Designing an antibody Fv against a Rosistilla nickel uptake protein

The target is a Rosistilla protein annotated as a nickel uptake substrate-specific transmembrane region, and the sequence here may be one domain of it. The site combines a patch of strands with neighboring loops.

Target sequence: MRNLITTLRLALCSLPLLVGCGQQQFPGEQPVFPIEGVVTVDGKPVENIQIALHPAGDLNAEKPFYPQGFTDAEGNVKVSTYADGDGAPAGDYRVTFVLKEYNLLSRSFTGPNRLSAQYADSAKTPITLSVGPDQSNDLGKLDFESN

Starting Fv: VH: QVQLPESGPRLVKPSETLSLTCSVSGELISGDNVLWTWIRQHPGKGLEWIGNIVYTGGSIYSPSLKTRLTISIDTSKNQFYLRLNSATAADTAVYYCARDEAHWLSGSGPYTAIDVWGQGTTVTVSS VL: DIVMTQSPLSLPVTPGEPASISCRSSQSLLNRYGMNQLDWYLQKPGQSPQLLIYLASRRFSGVPDRFSGSGSGTYFTLKISRVEAEDVGVYYCMQQFDILDTFGQGTKVEIK

Predicted structure:
């Protein structure tokens, strides 16, 4: 039965023997590692800043992946790839940040970006992160100026 | 407790306009986090989404009904409305109003869920 | 429109036994932020629908833990670990990925 892979989704990272483990894997998925960071705008935490991790180099993934997330009410970064809060695959990333208002009727983020356009452009953002096992994958404290 | 009673004529003649009111109680309809929604269910059939409205008046309509459908809102009466022109027997159904409420899953973004339904009102389109 | 297809359409069950309902969408319901925009509803006989599961796997407040949702992308499953008599009714999946929400056809669960 091919269900063994599915049943392994539930448990193993809670064991004390596994340092820096990724999330459970399915065919075509890569191991993922948690991402940390705190974001402020004009010195204050801001919720709902959109964060995306853009691979800096060539990737030979069988299945595309898009590590993305938002800041919470305290400005904490949360990144998801395959499951809520699971982080991102190992690799080097350029990190983009966008703050736009959400439009409920269209279910989309609209309006002007309240952060500098350089942070929205994966080619121009000065922010990078190297993600790996057995380390803290931490953006640190990032303070942006609002437009 | 939020409640969403539907009201309006239970019998509508073909070619006439089907008109329903949803009266929202237990909260103000003017919240910016709700898609106020109409859903119907034909006899012996499943659920069909009809359309929604936000409190400022913006609406999305099902493409199959769009040419005959108007959804409107009156925040001073705490009500929203369904109007379906040129009714036919195919419009015979139980009509529900519903609250499709927006939430933010902290760190993961927005979602909506229909967490309150009216009791439903049966409308028959027949000569 | 996103087409939602449920299987089976009719599910006779014995109390105390598990039940499983599938829902397939014509396109992925996984949004760019990693959330599957798929909900499950139960309409008990003579009642309005009620929310059971949102975001594919999250139980709504007050829903017993014998109900669980799983799946991602285009294929989703609702499971009842031990069916009780109060679980009879019609189960619907619904997508909220598109601005045009659509329901599955429904799965009627009844005690045999």

Every structure and effect described here is computed rather than measured. Numbering runs sequentially along each chain. Binder residues carry VH or VL, and unprefixed residues are the target's.

The strands present N48, Q50, Q68, F70 and K78, while one loop supplies Y102, L104, L105, R107 and F109. In CDR-H3, VH W104 lies against N48, F70, Y102 and F109, and VH G107 makes a backbone hydrogen bond with F70. VH L35, VH V54 and VH I60 meet the loop's leucines, and VH D100 and VL D101 form salt bridges with R107. Each step modifies the incumbent, the best design so far.

Step 1. VH W104R and VL D98T, placed in the starting design, seem by prediction unfavorable to binding. The arginine gains a salt bridge to E47 and a hydrogen bond to N48, but gives up the tryptophan's packing against the aromatic rings. VL T98 keeps the backbone hydrogen bond to R107, so the lost packing is the likelier cost.

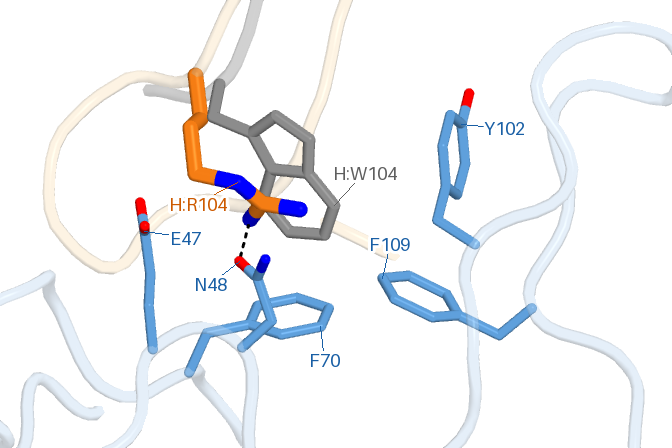
VH W104R beside E47, N48, F70, Y102 and F109, with the old side chain gray, the new one orange and target residues blue. Each close-up shows one of several predicted models, with close polar atoms joined by dashes; the discussion ignores those that don't recur across predictions.

Step 2. Grafting VH L35F and VH S108R onto the incumbent loosens its predicted grip. The phenylalanine keeps both leucine contacts and reaches R107, which loses its hydrogen bond with VH T112. VH R108 replaces the serine's hydrogen bonds to K78 and D84 with a D84 salt bridge and contact with S80. Either larger side chain may disturb a useful polar arrangement.

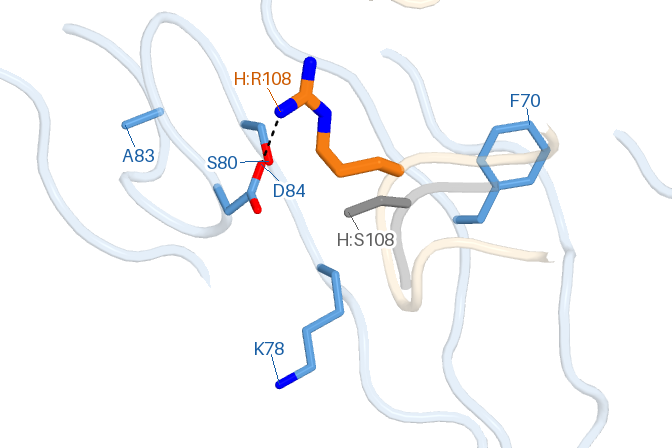
VH S108R near K78, S80 and D84.

Step 3. Introduced together, VH S106I and VL R32E are a predicted improvement for binding. In this model the old backbone hydrogen bonds, to K78 and Q68 respectively, give way to glancing contacts: VH I106 with D72, and VL E32 with Q68 and F109. VL Q96 now rests against R107, but other contacts with K78 and the leucines disappear. The contacts do not explain the gain. Both changes carry forward.

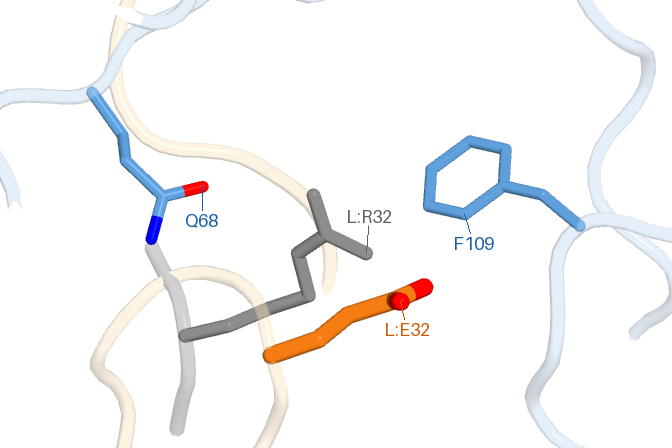
VL R32E with Q68 and F109.

Step 4. With VH V34T and VH G109D, predicted binding goes down sharply. VH position 34 only grazes L104 either way. The aspartate brings a charge near Q68, G69, F70 and S80, where glycine merely brushed F70. The pose shifts and VH G107 loses its bond to F70, suggesting that this turn has little room for a charged side chain.

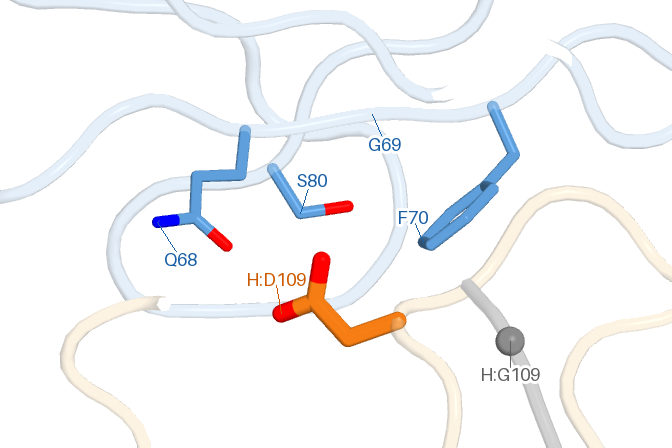
VH G109D beside Q68, G69, F70 and S80.

Step 5. When introduced into the incumbent, VH P110I and VL Q96W greatly impair modelled binding. Each keeps its predecessor's partners, Y102 and F109 for the isoleucine and R107 for the tryptophan. However, the backbone bonds from VH G107 to F70 and VL D98 to R107 vanish. Losing proline's rigidity or adding bulk beside R107 could displace the loops.

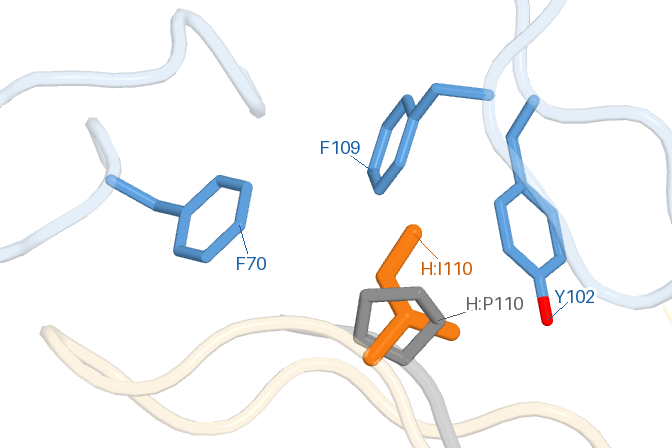
VH P110I with F70, Y102 and F109.

Step 6. VH G58V with VH P110R is predicted to weaken binding substantially. The valine turns a marginal contact with L105 into packing, although VH I60 leaves that leucine. The arginine meets Y102 and F109 as proline did, but VH W104 loses both rings, perhaps because the longer side chain competes for them.

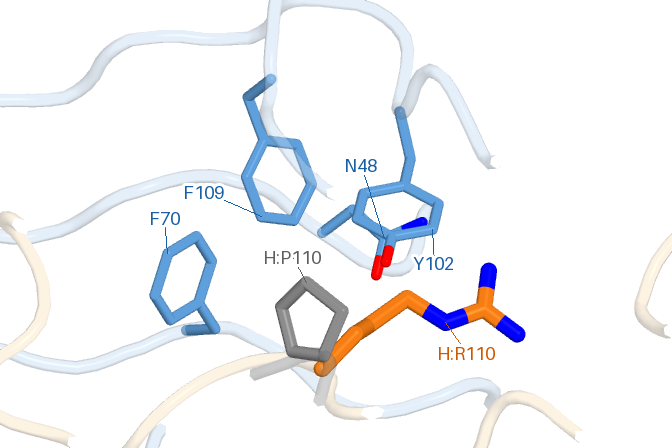
VH P110R among N48, F70, Y102 and F109.

Step 7. In the prediction, VH G58S and VH W104R appear unfavorable to binding. Serine, like glycine, hardly reaches L105. The arginine retains F70, pairs with E47 and hydrogen-bonds to N48 and the T71 backbone. These polar gains apparently cannot repay the loss of its Y102 and F109 contacts and the VH G107 backbone bond.

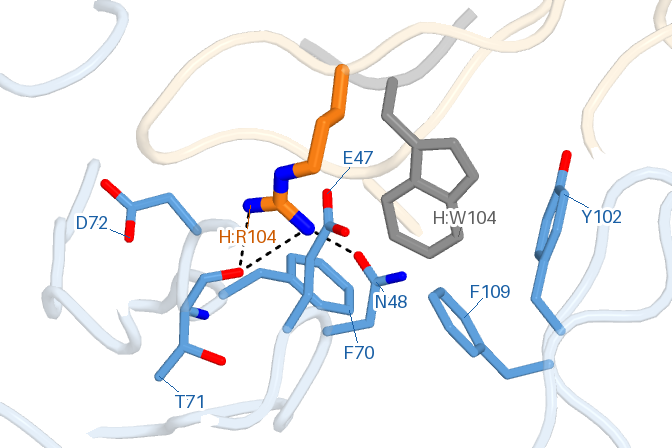
VH W104R with E47, N48, F70, T71, Y102 and F109.

Step 8. Putting VH W104H and VH T112W into the incumbent greatly loosens its computed hold on the target. The variant cannot be placed reliably, so its contacts are unknown. Histidine offers less surface to the aromatic patch, and tryptophan replaces a threonine that hydrogen-bonded to R107. Either could matter.

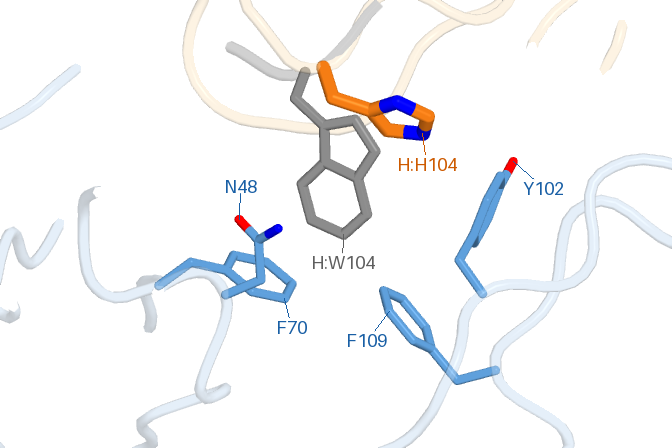
VH W104H near N48, F70, Y102 and F109, with the variant laid onto the earlier design's pose.

Step 9. In this binder, VH I60L and VH W104R are a setback for predicted binding. The leucine preserves the contact with L105. The arginine holds N48 and F70 but not Y102 or F109, the pose moves, and the VH G107 bond breaks. Added packing by VH V54 on the target's leucines does not appear to compensate.

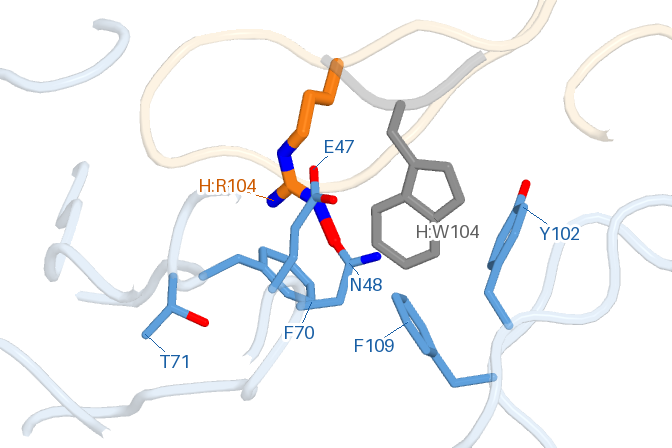
VH W104R alongside N48, F70, Y102 and F109.

Step 10. With VH W104R and VH I106P, expected binding falls steeply. The arginine leaves the aromatic patch for polar contacts with E47 and N48. Where isoleucine skimmed D72, proline lies against K78 and makes a backbone hydrogen bond with G85. The pose shifts and the VH G107 bond is lost, so proline may compound the missing tryptophan by reshaping CDR-H3.

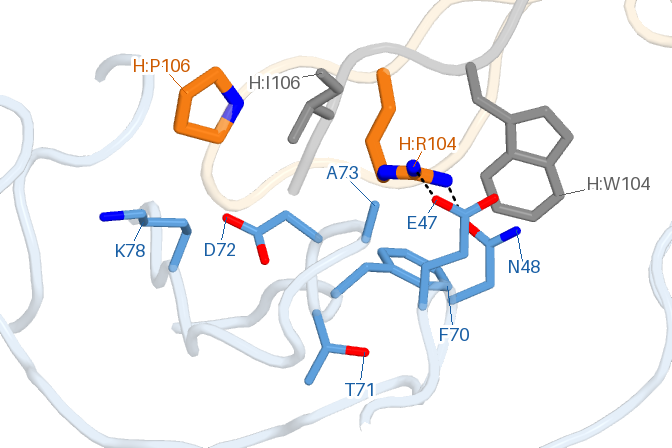
VH W104R and VH I106P with E47, N48, F70, D72 and K78.

Step 11. Once introduced, VH W104S and VL D98E severely impair predicted binding. Serine hydrogen-bonds to E47 but replaces none of the tryptophan's packing, while glutamate preserves the backbone bond to R107. This suggests that the trouble at VH 104 comes from removing the large ring, and not just from adding a charge.

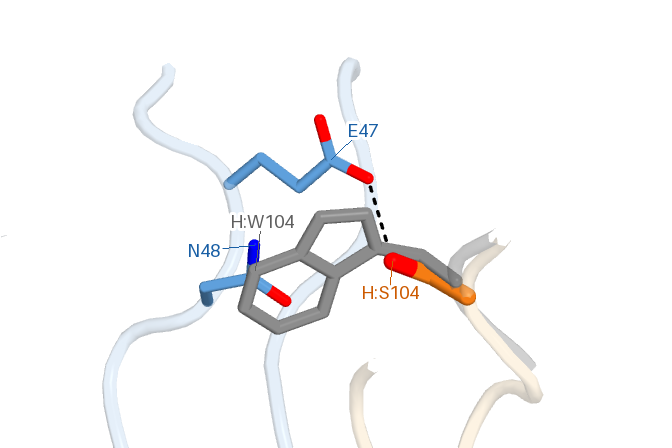
VH W104S beside E47 and N48, with the old binder laid onto the new pose.

Step 12. VH G109A with VL E32R is computed to weaken binding. Alanine presses against F70, which glycine scarcely reached, and VH W104 loses that contact, as though even a methyl group gets in its way. The restored VL R32 brushes Q68 but not F109. Since it also undoes part of step 3, either change could be responsible.

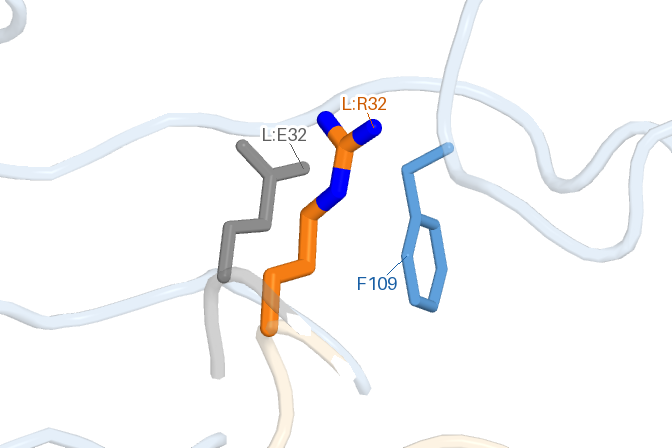
VL E32R near F109.

Step 13. VL Y33W and VL I99Q, placed in the incumbent, look favorable to binding in the prediction. Tryptophan keeps the tyrosine's contacts with F70 and F109 and adds Y102. Glutamine gives up packing on the target's S106 and only skirts that loop, while VH V54 takes over from VH I60 on L105. Fuller coverage of the aromatic patch is a plausible cause, though neither change is tested alone. Both carry forward.

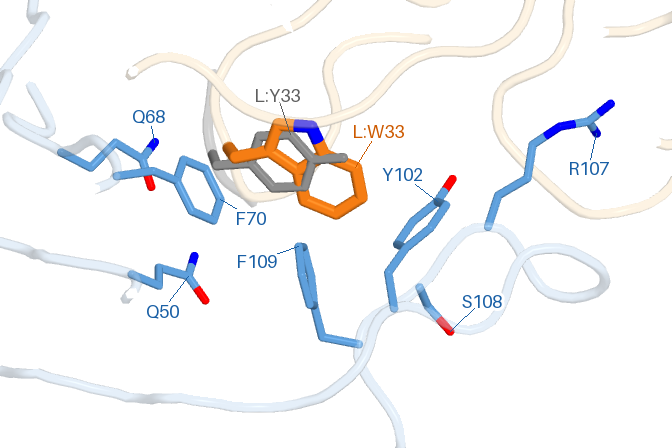
VL Y33W with Q50, F70, Y102 and F109.

Step 14. Grafting VH S59T and VL W33Y onto the new incumbent loosens its modelled grip. VH position 59 stays at the fringe of L105, while the restored tyrosine keeps F70 and F109 but loses Y102. This supports a preference for tryptophan, although the variant also loses a backbone bond to K78 that VH I106 makes in the incumbent.

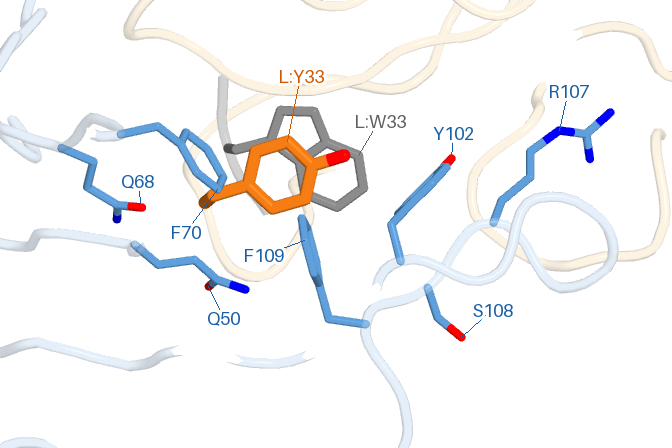
VL W33Y with Q50, F70, Y102 and F109.

Step 15. Introduced into the incumbent, VH I60V and VH W104R are a large setback for predicted binding. Valine sits more closely against L105 than isoleucine did, but arginine again trades the aromatic patch for an E47 salt bridge. VL W33 loses Y102, and the backbone bonds to K78 and F70 go too, suggesting that VH W104 helps organize its neighbors.

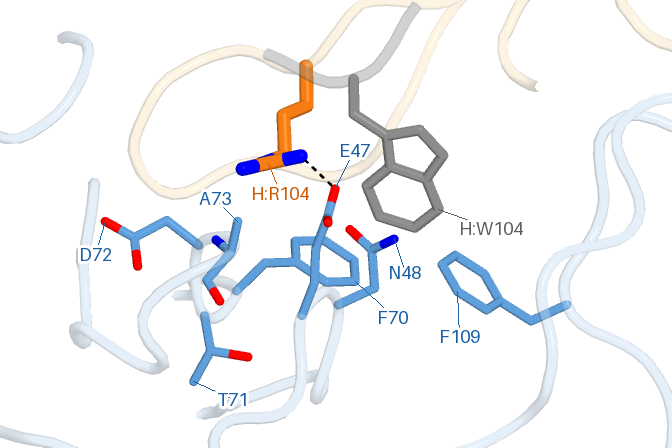
VH W104R near E47, N48, F70 and F109.

The best design overall comes from step 13 and carries VH S106I, VL R32E, VL Y33W and VL I99Q. It is predicted to bind far better than the start, with a confidently modelled interface.

Final Fv: VH: QVQLPESGPRLVKPSETLSLTCSVSGELISGDNVLWTWIRQHPGKGLEWIGNIVYTGGSIYSPSLKTRLTISIDTSKNQFYLRLNSATAADTAVYYCARDEAHWLIGSGPYTAIDVWGQGTTVTVSS VL: DIVMTQSPLSLPVTPGEPASISCRSSQSLLNEWGMNQLDWYLQKPGQSPQLLIYLASRRFSGVPDRFSGSGSGTYFTLKISRVEAEDVGVYYCMQQFDQLDTFGQGTKVEIK

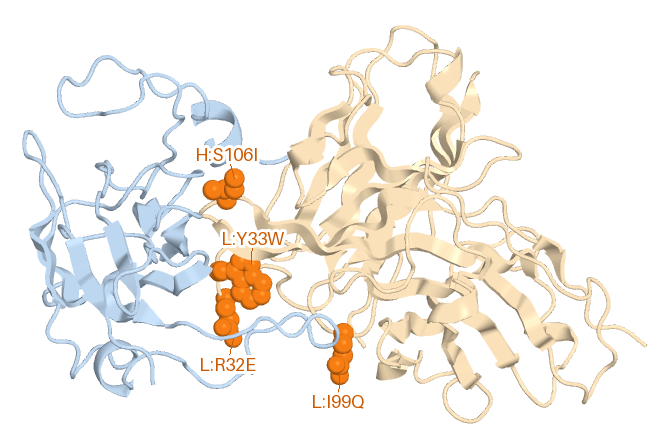
The final complex, with the target pale blue, the binder pale orange and side chains that differ from the start as orange spheres.

The predictions favor broad ring surfaces against F70, Y102 and F109: tryptophan at VH 104 and VL 33, with proline at VH 110. They also favor a CDR-H3 that lies close to the strands, keeping glycine at VH 109, backbone bonds from VH I106 to K78 and VH G107 to F70, and a small hydrogen-bonding residue at VH 108 for D84.

In the best model, R107 is held by the acidic VH D100 and VL D101, with help from VH T112, VL Q96 and the VL D98 backbone. The aliphatic VH L35 and VH V54 cover the target's leucines. VH I106, VL E32 and VL Q99 belong to favored pairs, but their separate contributions are unresolved.

Because changes always come in pairs, the firmest warning is the recurring one: every variant that replaces VH W104 is predicted to bind worse, even when it gains a salt bridge to E47. More tentatively, the predictions disfavor bulky aromatics around R107 and larger side chains at VH 108 to 110.